# Side-chain changes in a nanobody against ribosomal protein uL23

The starting design was a 113-residue nanobody that modelling could not place reliably on its target, large ribosomal subunit protein uL23 from a Planctomycetota bacterium. All structures and outcomes here were computed, and none was measured.

Target sequence: MDPYQIVKRPLHTEKSVADRDQRHTYHFEVAPDASKEDIKKAIEKIFEVRVADVRTMSRHGKPRRSRMKLVHTSGWKKALVTLAEGDNIDLGY

Starting nanobody: EVQLVESGGGVVQPGGSLRLSCVASRIQLHFFSNAWYRQTPGNQRDWLATINTDGEIKYADSVKGRFTVSRDNAKNTVYLQMNSLRPEDTALYYCRDTDNDYWGQGTLVTVSS

Numbering runs sequentially along each chain and follows no antibody scheme. Each mutant was made from, and compared with, the best design so far, called the parent.

## I27→L / H30→G / Y102→F

This mutant changed I27 and H30 in CDR1 and Y102 in CDR3, none of which had a defined target partner. The interface was predicted to become weaker, and the parent stayed. The mutant also lacked a reliable placement, so contacts could not explain the drop.

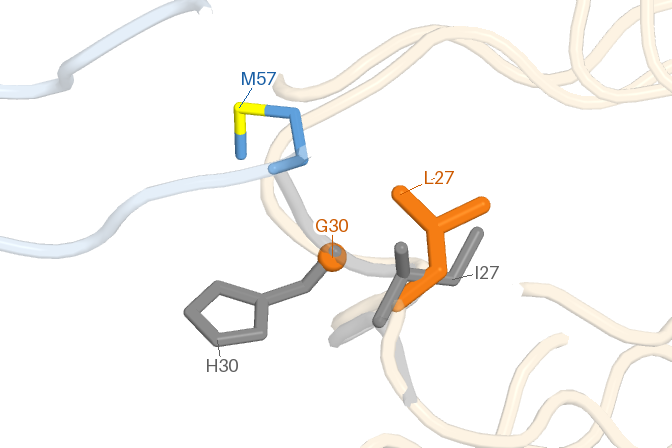
H30→G and I27→L near target M57, with the old binder laid onto the new pose, old side chains gray, new ones orange and target residues blue. Throughout, dashed lines are the polar contacts of just the one model drawn; only those that persist from model to model count as bonds in the text.

## R26→K / I27→P / Y102→W

Two CDR1 residues and the CDR3 tyrosine were replaced, again with no known contacts. The computed call was worse, and the changes were dropped. Binding geometry remained uncertain. Proline restricts a loop's backbone, but its effect could not be separated from the others.

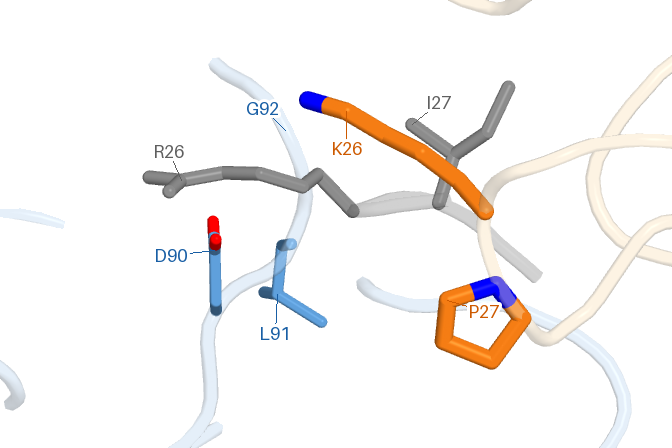
R26→K and I27→P with target D90, L91 and G92.

## I27→T / Q28→P / F31→S

All three changes fell in CDR1, whose position on the target was unresolved. For predicted binding, the combination was detrimental and was set aside. It removed two hydrophobic side chains, but without a dependable complex the cause stayed unknown.

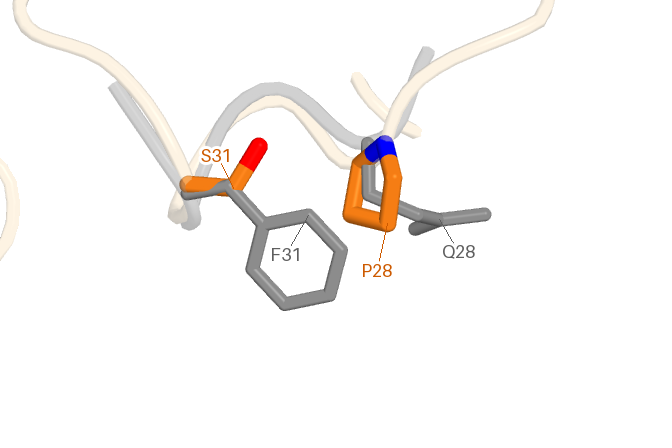
F31→S and Q28→P, with the old binder laid onto the new pose and no target residue close enough to draw.

## H30→Y

CDR1 residue H30, which had no assignable contact, became tyrosine. The modelled interface became far stronger, and this mutant became the parent.

The nanobody now had a well-defined position. Y30 lay against helical Y4 of the target and hydrogen-bonded to the backbone of target V7. Tyrosine's ring and far-reaching hydroxyl probably supplied an anchor that the shorter histidine could not.

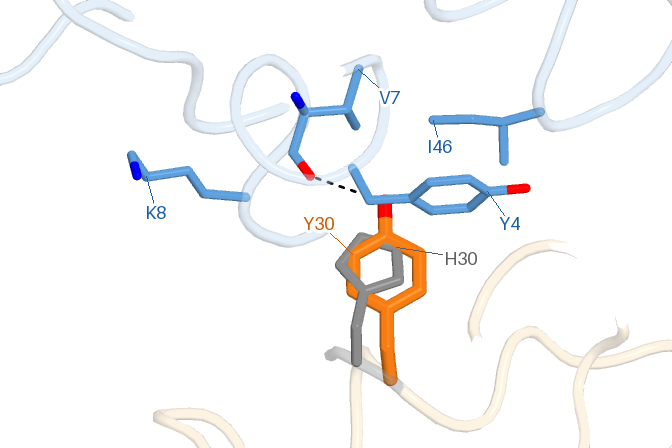
H30→Y with target Y4, V7, K8 and I46.

## Q28→W

In the new parent, CDR1 residue Q28 rested against target I46 and F47, both helical. With tryptophan there, the predicted call was far worse, and Q28 was kept. The complex lost its defined arrangement. Although this patch is hydrophobic, the fused rings may have been the wrong shape for it.

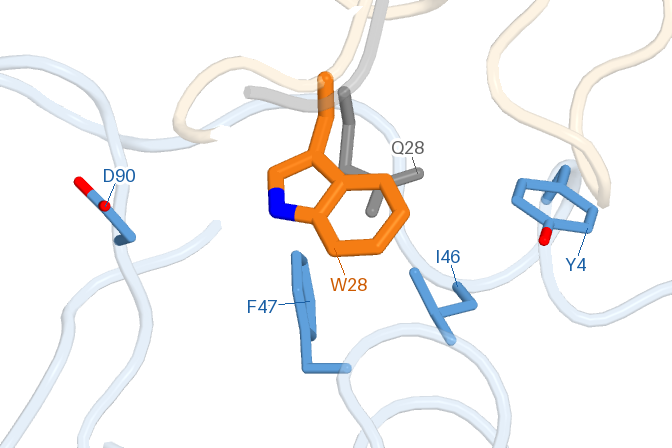
Q28→W with target Y4, I46, F47 and D90.

## Y30→W

Binder Y30 contacted target Y4 and hydrogen-bonded to the V7 backbone. Tryptophan in its place was highly detrimental to predicted binding and was discarded. The nanobody could no longer be placed with confidence. Tryptophan is wider and lacks the hydroxyl, which suggested that aromatic character alone was insufficient here.

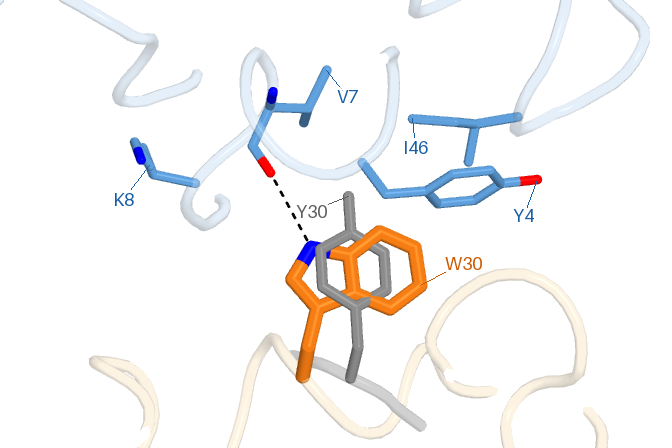
Y30→W with target Y4, V7, K8 and I46.

## R26→Y / F31→L / F32→Y

In CDR1, R26 formed a salt bridge with target D90, F31 spread across target V7, K8, R9, P10 and F47, and F32 just grazed target L91. Under these changes, the interface was predicted to become stronger, and all three were carried forward.

Y26 still touched D90, without the salt bridge. L31 covered only P10 and F47, while Y32 hydrogen-bonded to the L91 backbone. Elsewhere, binder I27 and Y102 gained contact with target G92, and Y30 with target I46. The smaller leucine and added hydroxyl may have let the loop seat more closely, though no single change could be credited.

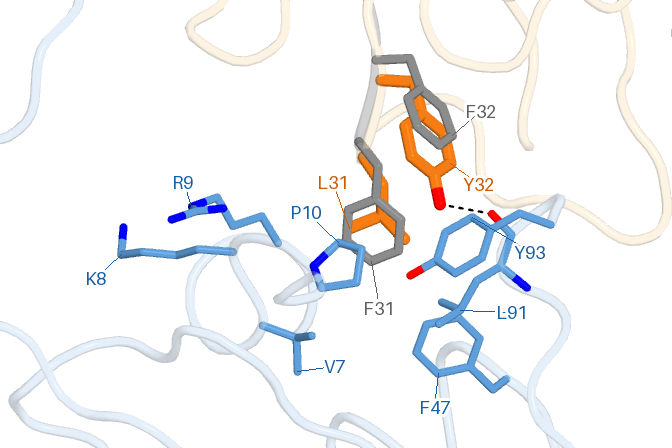
F31→L and F32→Y with target V7, K8, R9, P10, F47, L91 and Y93.

## Y30→V / Y32→W / E56→W

Binder Y30 touched target Y4 and I46, and Y30 and Y32 hydrogen-bonded to the backbones of V7 and L91, respectively. E56, in CDR2, had no steady partner. The computed call was far worse, and the parent stood. No trustworthy complex emerged. Removing both tyrosines was a plausible cause, but the changes were not separated.

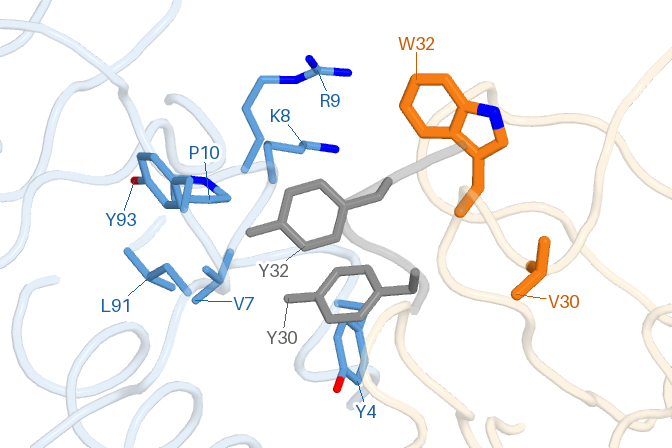
Y32→W and Y30→V with target Y4, V7, K8, R9, P10, L91 and Y93.

## I27→Y

Binder I27 sat against G92, in the loop ending the target chain. For predicted binding, tyrosine was neutral, so isoleucine remained. Y27 touched the same glycine and gained no other partner, suggesting that its extra bulk had room but nothing to engage.

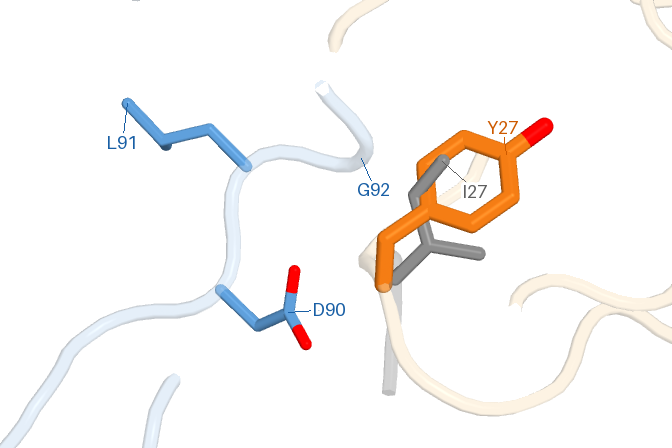
I27→Y with target D90, L91 and G92.

## Y26→N

Binder Y26 leaned on target D90. With asparagine, the modelled interface became neither stronger nor weaker, and Y26 stayed. N26 preserved the D90 contact, so the aromatic ring apparently contributed little here.

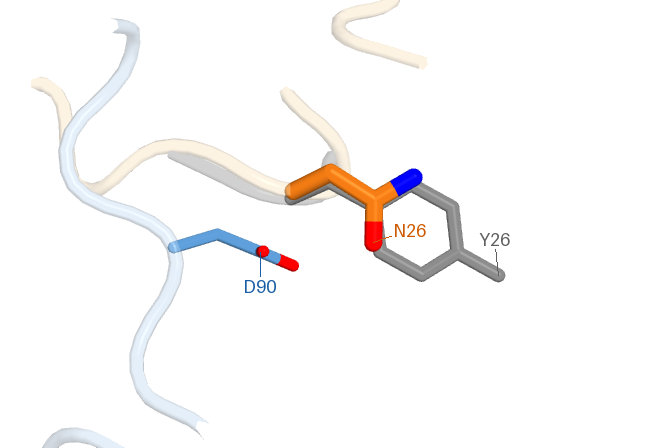
Y26→N with target D90.

## Y102→L

CDR3 residue Y102 lay against target G92 and hydrogen-bonded to its backbone. The predicted call for leucine was far worse, and the change was dropped.

L102 made no lasting target contact, and binder I27 lost G92 too. Leucine is shorter and has no side-chain hydrogen-bond donor, so it probably could not hold the target's terminal loop against the nanobody.

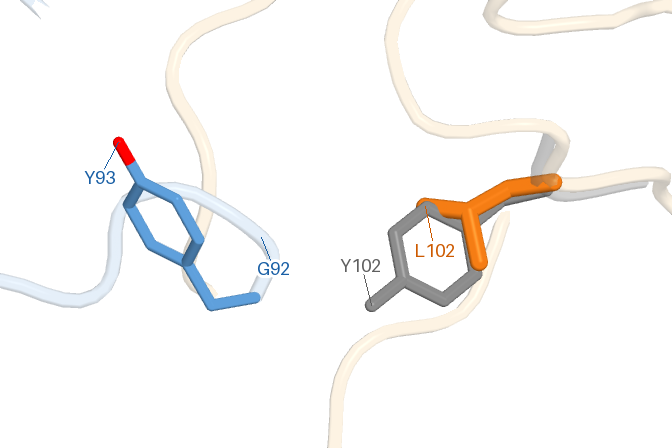
Y102→L with target G92 and Y93.

## N100→T

N100, also in CDR3, only brushed target L91, G92 and Y93. Threonine there was strongly detrimental to predicted binding, so N100 was retained.

T100 pressed against Y93, but binder I27 and Y102 both lost G92, including the Y102 hydrogen bond. The branched threonine may have displaced the target's tail, trading more useful contacts for its own.

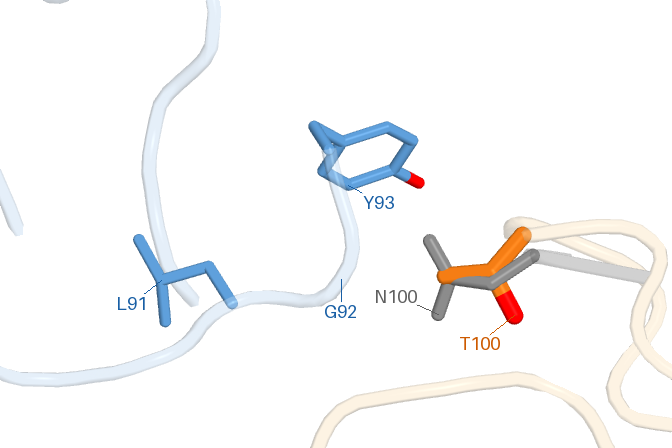
N100→T with target L91, G92 and Y93.

## Y102→W

Binder Y102, with its contact and hydrogen bond to target G92, was replaced by a larger aromatic. The interface was predicted to become weaker, and the parent was unchanged.

W102 still touched G92, but the hydrogen bond and the I27 contact disappeared. The milder loss than with leucine suggested that a ring did part of the job and the hydroxyl completed it.

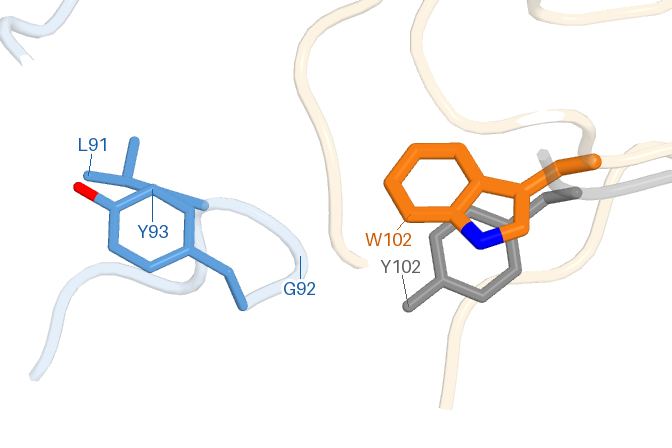
Y102→W with target L91, G92 and Y93.

## Y26→L / I27→R / Y32→I

These CDR1 residues all met the target's tail: Y26 at D90, I27 at G92 and Y32 at the L91 backbone. The computed call was far worse, and none of the changes was kept.

The binding arrangement became uncertain. Positions 26 and 27 had each tolerated a substitution, making Y32→I a suspect, although the new charge at 27 could also have mattered.

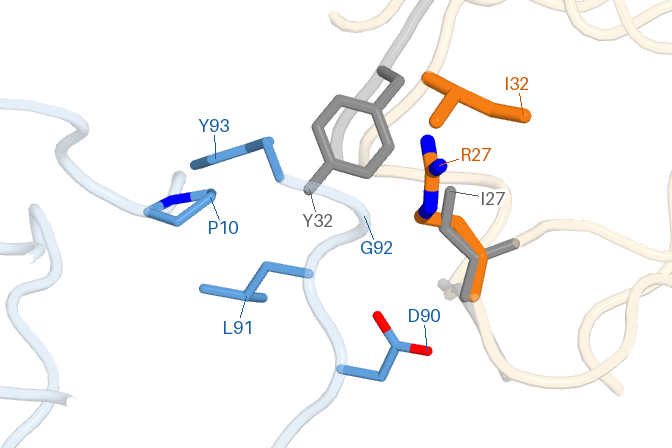
I27→R and Y32→I with target P10, D90, L91, G92 and Y93.

## Y32→M

Binder Y32, hydrogen-bonded to the target L91 backbone, was changed alone. Methionine was severely detrimental to predicted binding, and Y32 stayed.

Again the nanobody had no dependable placement. Phenylalanine had supported a defined complex in an earlier parent without that bond, so the rigid six-membered ring probably mattered as well as the hydroxyl.

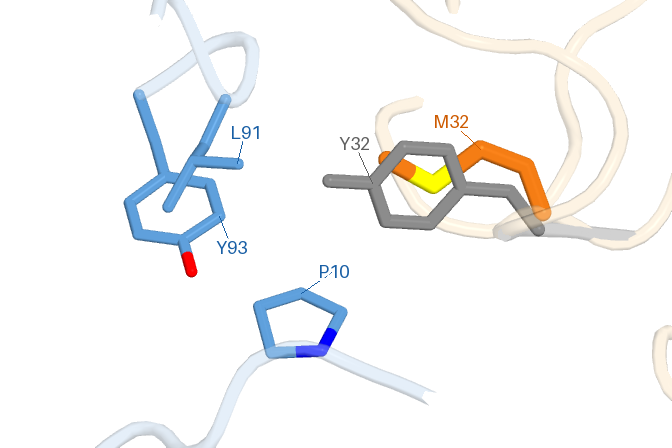
Y32→M with target P10, L91 and Y93.

## Q28→Y

Binder Q28 contacted target I46 and F47 and, in this parent, hydrogen-bonded to the I46 backbone. Under Q28→Y, the modelled interface became far stronger, and the change was kept.

Y28 gave up I46 and lay against target F47 and D90. In CDR2, T53 gained a hydrogen bond and D54 a salt bridge, both with R9 on a target strand. The ring may have fitted between helix and tail, settling the nanobody so that CDR2 could engage. Tryptophan had fared badly here, perhaps through its width, though in a different parent.

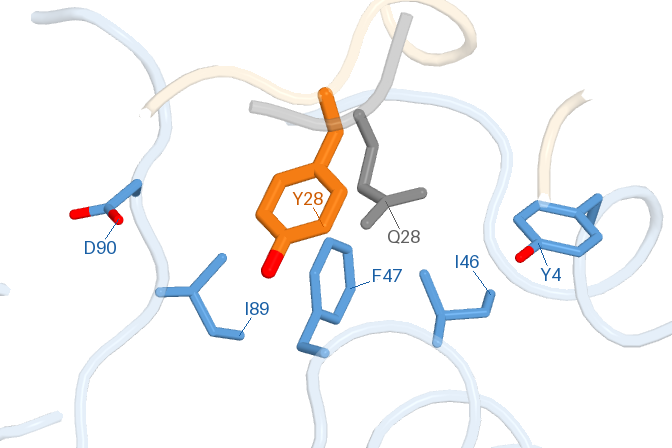
Q28→Y with target Y4, I46, F47, I89 and D90.

## The resulting design

The best design carried R26→Y / Q28→Y / H30→Y / F31→L / F32→Y, all in CDR1. It was predicted to bind far better than the start, with a confidently modelled interface.

Final nanobody: EVQLVESGGGVVQPGGSLRLSCVASYIYLYLYSNAWYRQTPGNQRDWLATINTDGEIKYADSVKGRFTVSRDNAKNTVYLQMNSLRPEDTALYYCRDTDNDYWGQGTLVTVSS

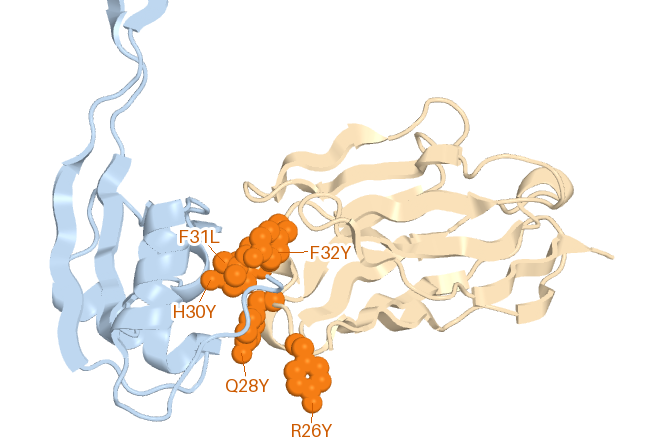
The whole final complex, with the target pale blue, the binder pale orange and side chains that differ from the start as orange spheres.

## What the predictions favor against uL23

The predictions favored a tyrosine-rich CDR1 combining ring contacts with hydrogen bonds to the target's backbone. Binder Y30 met target Y4 and I46 and bonded to V7, Y32 met P10 and bonded to L91, and Y28 lay against F47 and D90. Binder L31 provided a compact hydrophobic contact with P10 and F47, though it was never tested alone.

Beyond CDR1, the favored design kept Y102 for its bond to the target G92 backbone, with asparagine at 100. Polar T53 and acidic D54 complemented target R9, and framework N73 touched target Y4, although these three were never varied. Positions 26 and 27 were more forgiving, accepting asparagine and tyrosine, respectively.

The predictions argued against tryptophan at binder positions 28, 30 and 102, non-aromatic replacements at 32 and 102, and threonine at 100. Above all, they favored keeping the tyrosines that reached the backbones of target V7, L91 and G92.